Our target was a VapC family toxin from a bacterial type II toxin-antitoxin system.

Target sequence: MSKIYYLEDIVSLQNKKVFFDTNILIYLFYSSEEQQQECAKLYNKLLELKIPCYTNFLNISEFYSRCMKIEFAIAKDKDEKLLYKKFRNSPDGLKIEKEISCIAKALLDKFFLATIDFDKKFIAKALDNKTIDLCDKALVEICKQKNMILFTNDKDFKNTNLNILALHDF

Starting minibinder: MLSRSQKMEIRATFLISGSREAIELLKELAGDPESRRKVIEELKKEFPGMKEFLDEHEDEILSS

In silico complex, binder last:
């Protein structure tokens, strides 16, 4: 059974490490002010208490890709026939990609990276299980092996036996 | 006038890297001090969470 922590509980996590999933990175650094401000309350408290903040290269890679897709969706609203490859190669798309890349590089500098060795048996078994996606399975394993609190808004993690830091109303 | 993605980059830089890096980026993107005043007002309106930071550092942002 997963234990759920909220903003008011962060003081009890001072001896712990917190792992950020991709959605949390997007809320903090590439979302509307409303979503950002709520998530930032938790992030700022973690920083205030000097609780180490972790992520993984796969999460940063997904952050980059999803930010590009967000910008493509906005461009496509203005030009319904726009294709993603054409958008990416446009002057605006190239500028946007540079901006998102700069943010991703800053994330790489700011966050600790948590990695574990995944053997072929783990990866093959994870590919057969369709309950959550492969990247999510990898991050569950990282958090278990490294004894980390998972910071996420995805309720699908409730049944993973992880300790979870969540936004309110989880 | 900055684009949506440029304003997002300034906010992200402030949150990740800190005040100095965000100020440098704002100056680079906005250019002259008059343009920076307009960008400061746009950022405060769109991102109220940056208001305290921008008010505290306004003189530095507007300097050469």

All structures and binding outcomes here were predicted by computation, and none was measured.

## Round 1: I16L

The I16L substitution greatly enhanced predicted affinity and gave us a new baseline. In the binder's first helix, leucine nestled against the target's Phe29, Ala106, Leu107 and Lys110, just as isoleucine had. So why the gain? The contacts didn't say, but leucine branches farther from the backbone, which may have suited both the helix and this largely hydrophobic patch.

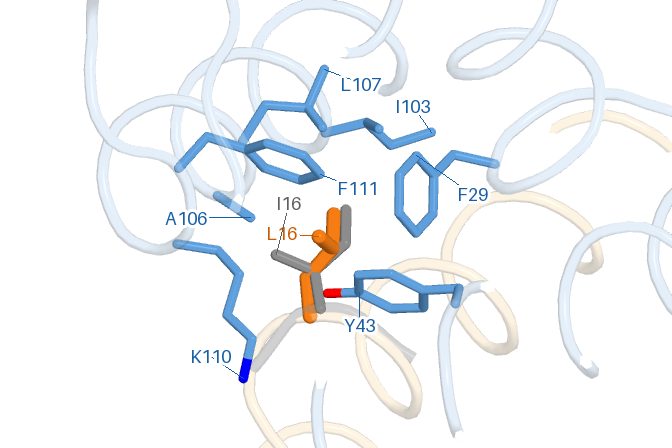
I16L, with the old side chain in gray, the new one in orange, and target residues including Phe29, Ala106, Leu107 and Lys110 in blue. Here and below, any dashes link polar atoms that lie close in one sampled model; a bond that most other predictions lack is treated as absent in the text.

## Round 2: L16Y

Bearing L16Y, the binder was predicted to bind far less strongly. Tyrosine still met the target's Phe29 but left Ala106, Leu107 and Lys110 for Leu28, Ala40 and Tyr43, hydrogen bonding to Gln36 and the Leu28 backbone. The ring was probably too large for leucine's niche. Leucine stayed.

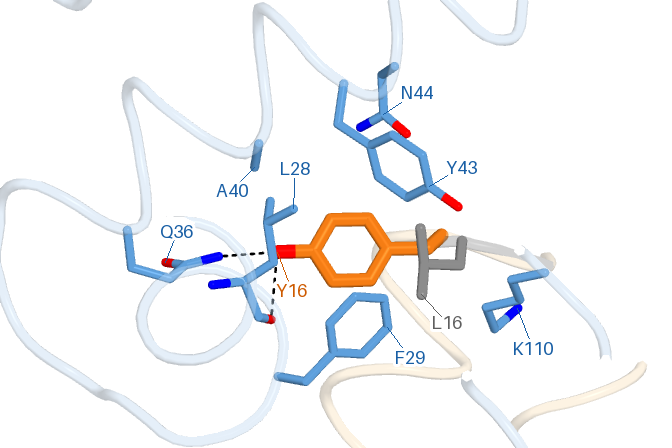
L16Y near target Leu28, Phe29, Gln36 and Tyr43, with the old binder overlaid on the new pose.

## Round 3: S5R, A12L, L15Y, F47N

Introduced together, S5R, A12L, L15Y and F47N severely impaired modelled binding and were dropped. The binder sat differently. Along its first helix, position 5 traded a hydrogen bond to target Glu99 for contact with Cys102 and Ala106, position 12 exchanged Ile103 for Lys110, and position 15 left Phe29 for Gln36, Gln37 and Ala40. Loop position 47 let go of target Glu33. Bulkier side chains may have displaced the helix, but no single edit could be blamed.

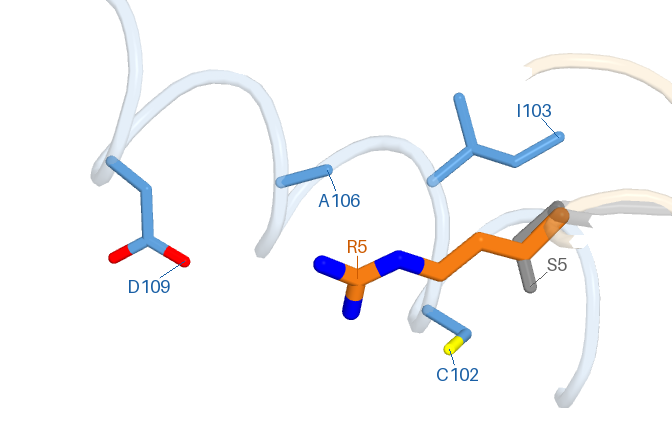
S5R near target Cys102 and Ala106, with the old binder overlaid on the new pose.

## Round 4: L16V

In the predictions, the L16V variant performed far worse than the baseline. No reliable bound arrangement emerged, so we had no new contacts to read. Valine is shorter than leucine and branched like isoleucine, and perhaps could not fill the space between target Phe29 and Leu107.

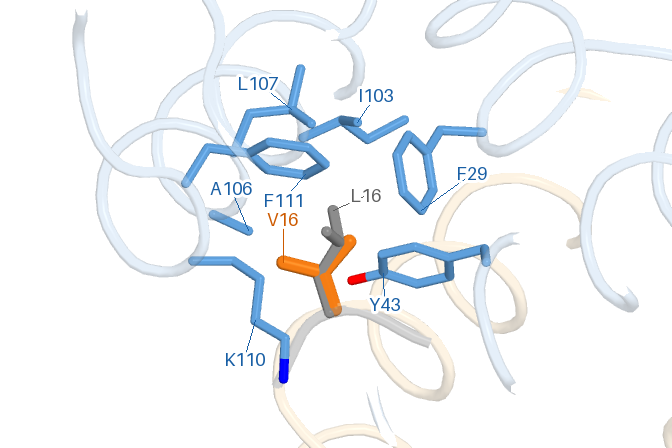
L16V superimposed on the earlier pose, among target Phe29, Ala106, Leu107 and Lys110.

## Round 5: R11E

With R11E, the binder was expected to bind much less avidly. Arg11, on its first helix, had formed a salt bridge with target Glu33 and a hydrogen bond to the Ser31 backbone. Glutamate managed only a hydrogen bond to Gln36, and binder Phe47, Pro48 and Gly49 also lost hold of Glu33. Placing an acid near an acid likely caused repulsion.

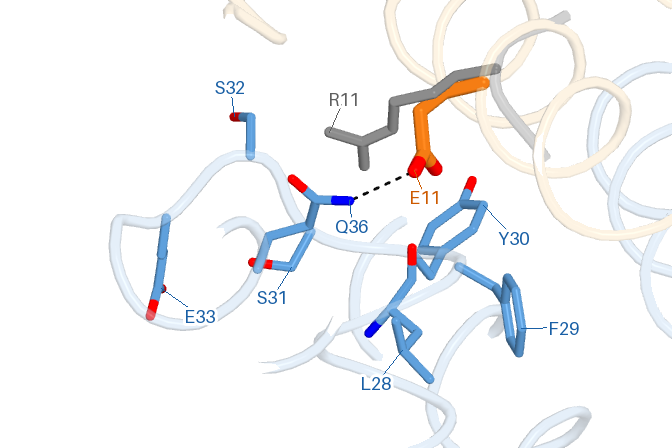
R11E beside target Ser31, Glu33 and Gln36.

## Round 6: S5H

With S5H, the modelled complex seemed about as tightly bound as before. Near the start of the first helix, histidine preserved serine's hydrogen bond to target Glu99 and also reached Glu71 and Ile96. Meanwhile, binder Arg11, Phe47 and Pro48 lost contact with target Glu33. Gains and losses may have cancelled, and serine remained.

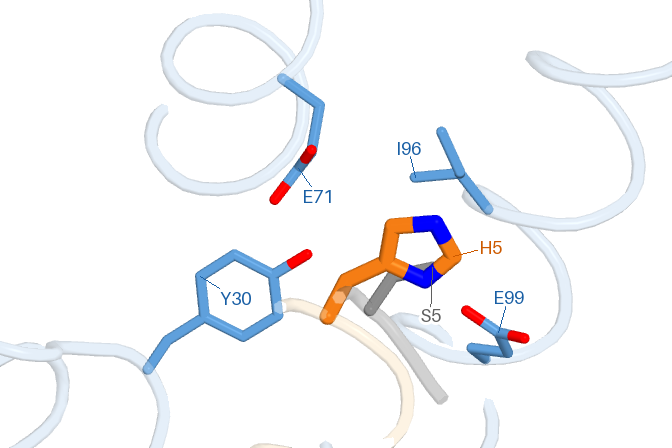
S5H among target Tyr30, Glu71, Ile96 and Glu99.

## Round 7: S3D

The S3D substitution sharply reduced computed affinity. Ser3, in the loop before the binder's first helix, had only grazed target Glu99, and the variant could not be placed with confidence. A new negative charge near that glutamate was a plausible cause.

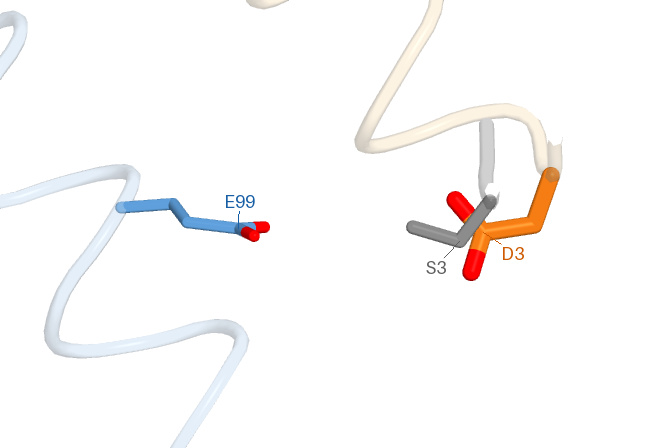
S3D next to target Glu99.

## Round 8: L16W

Bearing L16W, the binder was predicted to bind far more weakly, and its position on the target was uncertain. Tryptophan presumably overfilled leucine's place beside target Phe29 and Ala106. Larger and smaller replacements had now both fallen short, suggesting that shape mattered here as well as hydrophobicity.

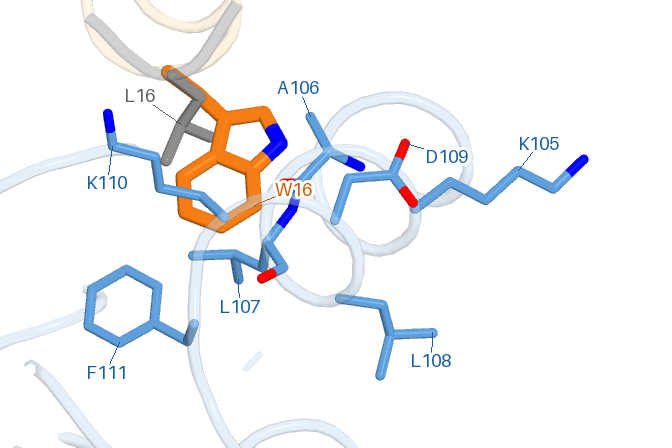
L16W superimposed on the earlier pose, near target Ala106, Leu107, Lys110 and Phe111.

## Round 9: A12V

When introduced into this binder, A12V badly impaired predicted binding. Alanine, in the first helix, had rested against target Phe29 and Ile103, whereas valine yielded no trustworthy complex. There may have been room for little more than a methyl group, consistent with the shifted pose when leucine was among the edits in round 3.

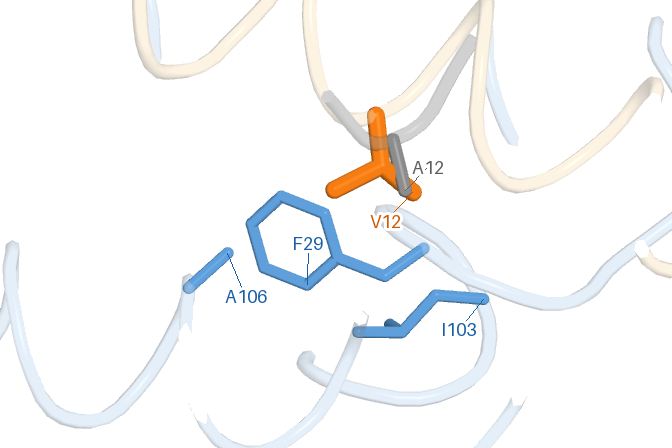
A12V facing target Phe29, Ile103 and Ala106.

## Round 10: R4M, L15P, S17N, G49K

The variant with R4M, L15P, S17N and G49K was computed to perform far worse than the baseline, with no dependable placement. Binder Arg4 had paired with target Glu71, Leu15 had leaned on Phe29, Ser17 had brushed Ala106, and the Gly49 backbone, in the fourth helix, had hydrogen bonded to Glu33. Proline within a helix and the removal of a salt bridge were natural suspects, but neither was tested alone.

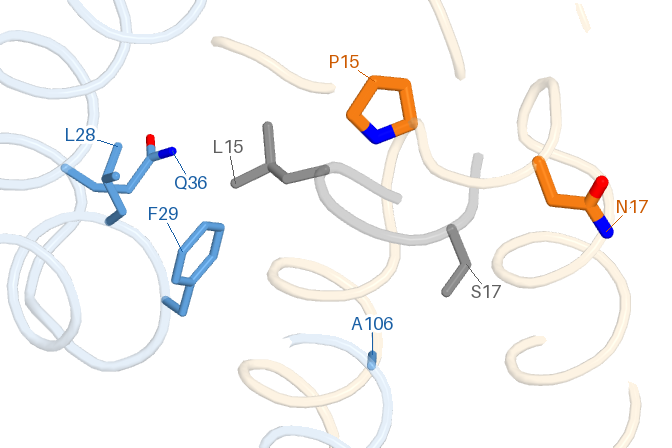
L15P and S17N superimposed on the earlier pose, near target Leu28, Phe29, Gln36 and Ala106.

## Round 11: M8N

With M8N, the binder was expected to bind less avidly. Methionine, midway along the first helix, had covered the target loop residues Tyr30 and Ser31, while asparagine reached only Tyr30. Although contacts also shifted elsewhere, a short polar side chain probably made a poorer cover for this loop. The baseline stood.

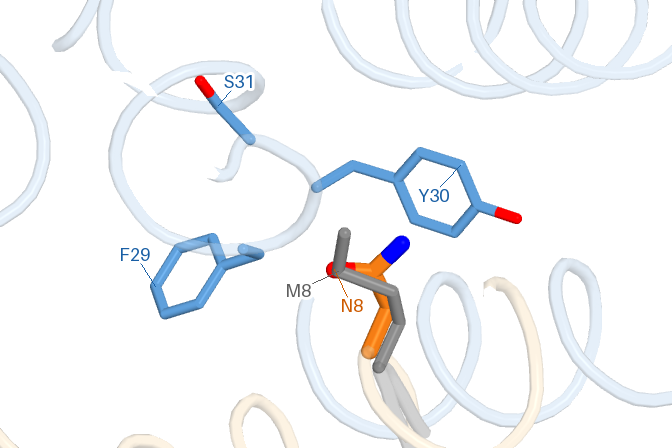
M8N beside target Phe29, Tyr30 and Ser31.

## Round 12: M8F

With M8F, the modelled complex seemed more tightly bound, and this became the baseline. Phenylalanine retained methionine's contacts with target Tyr30 and Ser31, while binder Ser5 settled against target Tyr30, Ile96 and Glu99. The broad ring may have fitted the loop better. Binder Arg11, Phe47 and Pro48 lost contact with target Glu33, but that had also happened with asparagine, so it did not explain the difference.

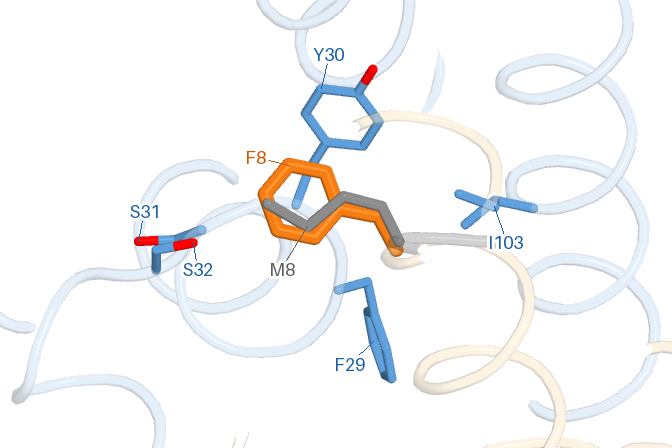
M8F beside target Phe29, Tyr30, Ser31 and Ile103.

## Round 13: S5K

The S5K substitution greatly reduced predicted affinity. Lysine formed a salt bridge with target Glu71 and still touched Ile96, but gave up Tyr30 and Glu99. Binder Arg4 also slipped off target Ile74, and binder Gln6 lost its hydrogen bond and packing with Glu99. The new charge pair may have come at the expense of its neighbours' fit.

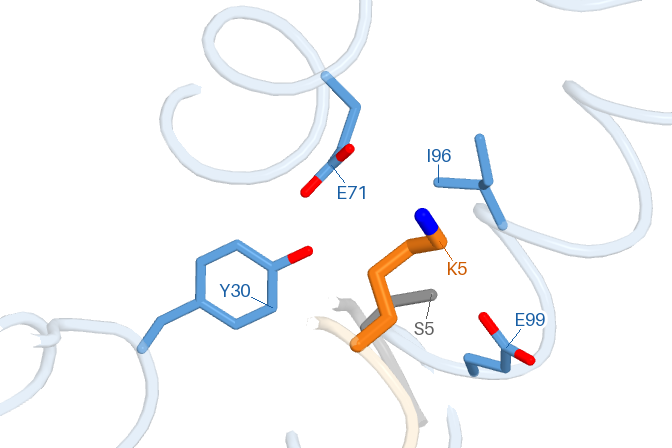
S5K among target Tyr30, Glu71, Ile96 and Glu99.

## Round 14: S3T, F8R, E9K, R11K

Bearing S3T, F8R, E9K and R11K, the binder was predicted to bind far less strongly. Its Thr3 made no lasting contact, and Arg8 kept target Tyr30 but exchanged Ser31 for a hydrogen bond to Ser32. Binder Lys9 turned a like-charge encounter with target Glu99 into a salt bridge, while Lys11 shifted from target Gln36 toward Leu28 and Phe29. Losing the ring at position 8 may have contributed, though the effects could not be separated. None was kept.

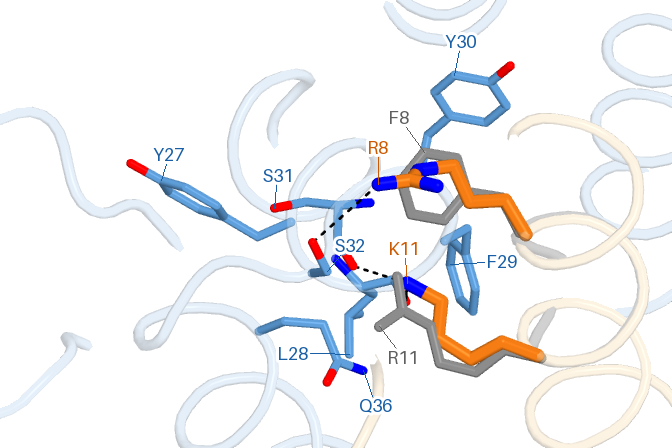
R11K and F8R along target Leu28, Phe29, Tyr30, Ser31 and Ser32.

## Round 15: S5D, F8H, R11Y, L16F

Together, S5D, F8H, R11Y and L16F severely impaired computed binding and left no convincing complex. They put an acid where serine had bonded to target Glu99, a more polar ring by Tyr30, tyrosine where arginine had held Ser31, and extra bulk by Leu107. Any of these could have hurt.

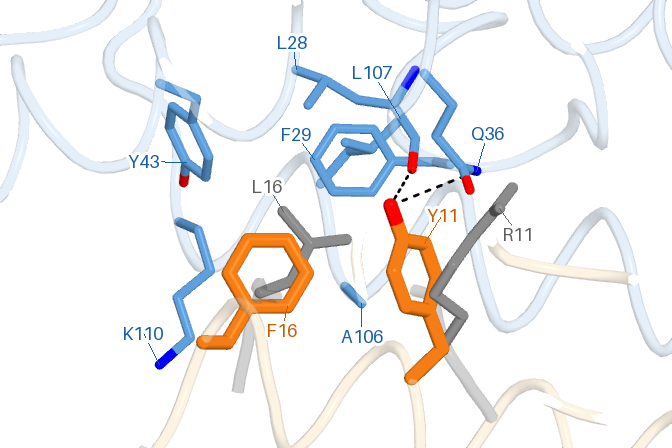
L16F and R11Y near target Phe29, Gln36, Leu107 and Lys110.

## Round 16: Q6Y, F8N, R11Y, L15Y

The variant with Q6Y, F8N, R11Y and L15Y performed far worse than the baseline in the predictions. These first-helix positions had engaged target Glu99, Tyr30, Ser31 and Phe29, respectively, and now no binding mode could be trusted. Asparagine at position 8 had already fared poorly alone, and the tyrosines may have added crowding.

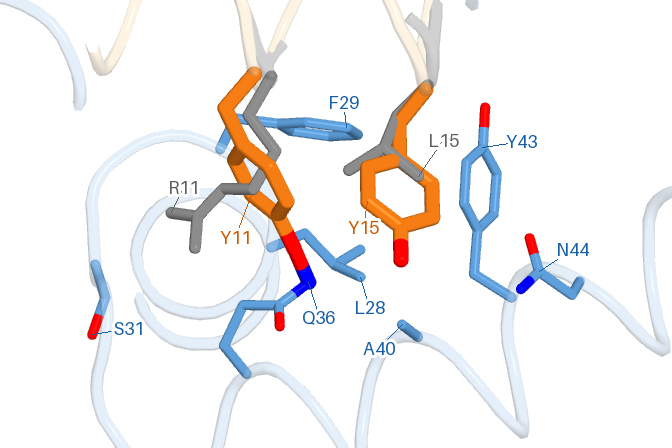
L15Y and R11Y near target Phe29, Ser31, Gln36 and Tyr43.

## Round 17: E9R, L15M, E46D, M50L

With E9R, L15M, E46D and M50L, the binder was expected to bind more avidly, and all four entered the baseline. Binder Glu9 had faced the like charge of target Glu99, whereas Arg9 formed a salt bridge with it and still lay along Cys102 and Ile103. Binder Met15 kept target Phe29 and rested against Tyr43, where leucine had made a backbone hydrogen bond. In the binder's third and fourth helices, Asp46 now just skimmed target Glu33, and position 50 still had no consistent partner.

Elsewhere, binder Arg11, Pro48 and Gly49 regained contacts with Glu33, while Ser5 and Gln6 lost their hydrogen bonds to Glu99. Charge matching was an attractive explanation, but E9R was never isolated, and a similar bridge had not rescued round 14.

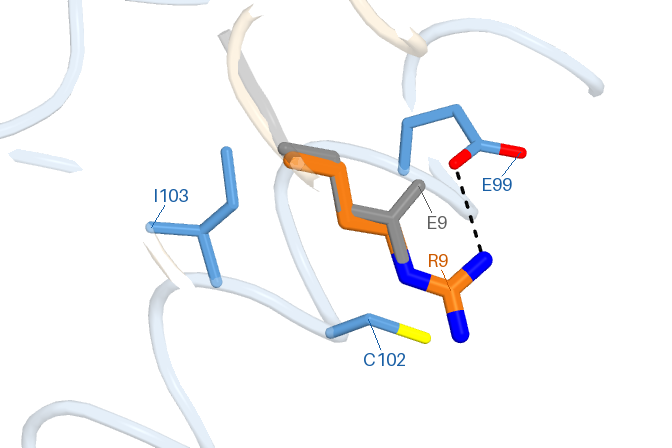
E9R beside target Glu99, Cys102 and Ile103.

## Round 18: R20K

With R20K, the modelled complex seemed about as tightly bound as before. Neither residue at this second-helix position engaged the target consistently, which probably explained the indifference. Arginine stayed.

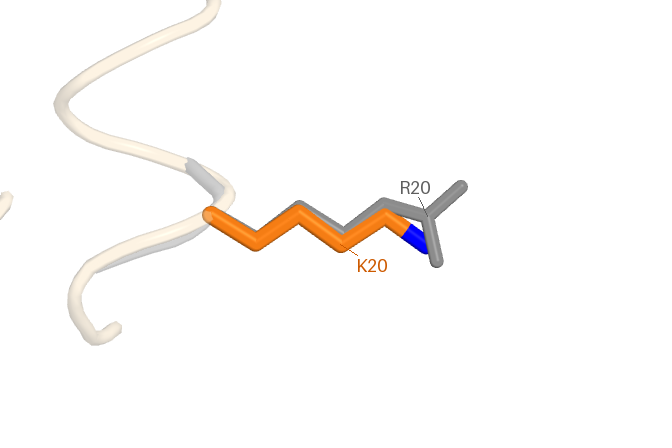
R20K, with no target residue near enough to draw.

## Round 19: K27R

The K27R substitution was essentially neutral for predicted affinity and was not retained. Also in the binder's second helix, it preserved the positive charge and made no persistent target contact before or after.

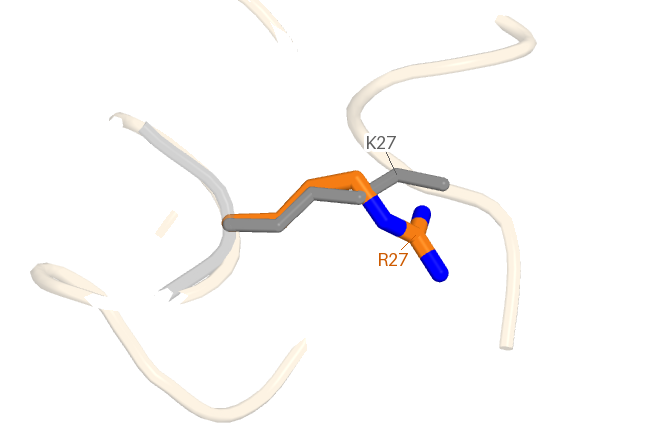
K27R, with no target residue close enough to appear.

## The overall picture

The best design came from round 17 and carried M8F, E9R, L15M, I16L, E46D and M50L. Its interface was confidently modelled, and its predicted binding was far better than the starting design's.

Final sequence: MLSRSQKFRIRATFMLSGSREAIELLKELAGDPESRRKVIEELKKDFPGLKEFLDEHEDEILSS

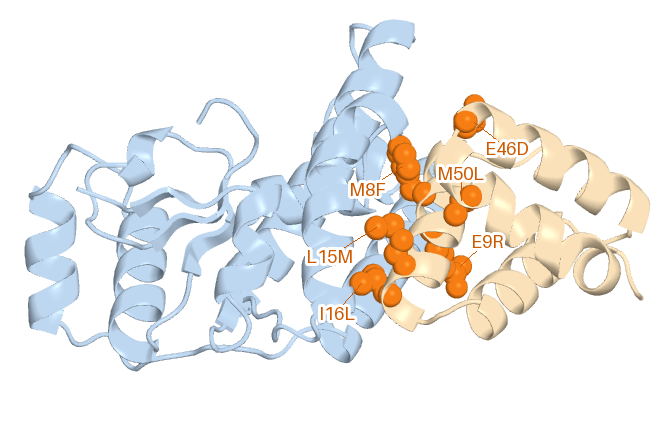
The whole final complex, with the target pale blue, the binder pale orange, and side chains changed from the start as orange spheres.

So what did this target want? The predictions favored an interface carried by the binder's first helix, with a closely fitted hydrophobic centre. That meant leucine at 16 against target Phe29, Ala106, Leu107 and Lys110, a small alanine at 12 against Phe29 and Ile103, and phenylalanine at 8 over Tyr30 and Ser31. Position 15 accommodated leucine or methionine beside Phe29.

Around that centre, the favored design met target acids with binder arginines: Arg4 with Glu71, Arg9 with Glu99, and Arg11 with Glu33, although only position 11 was probed alone. Binder residues 47 to 49 added support at Glu33, and position 5 accepted serine or histidine.

The predictions argued against aromatic or beta-branched residues at 16, extra bulk at 12, asparagine at 8, lysine at 5, and acids at 3 or 11. They favored preserving the fit of the helix, since a new hydrogen bond or salt bridge was no guarantee of a better design.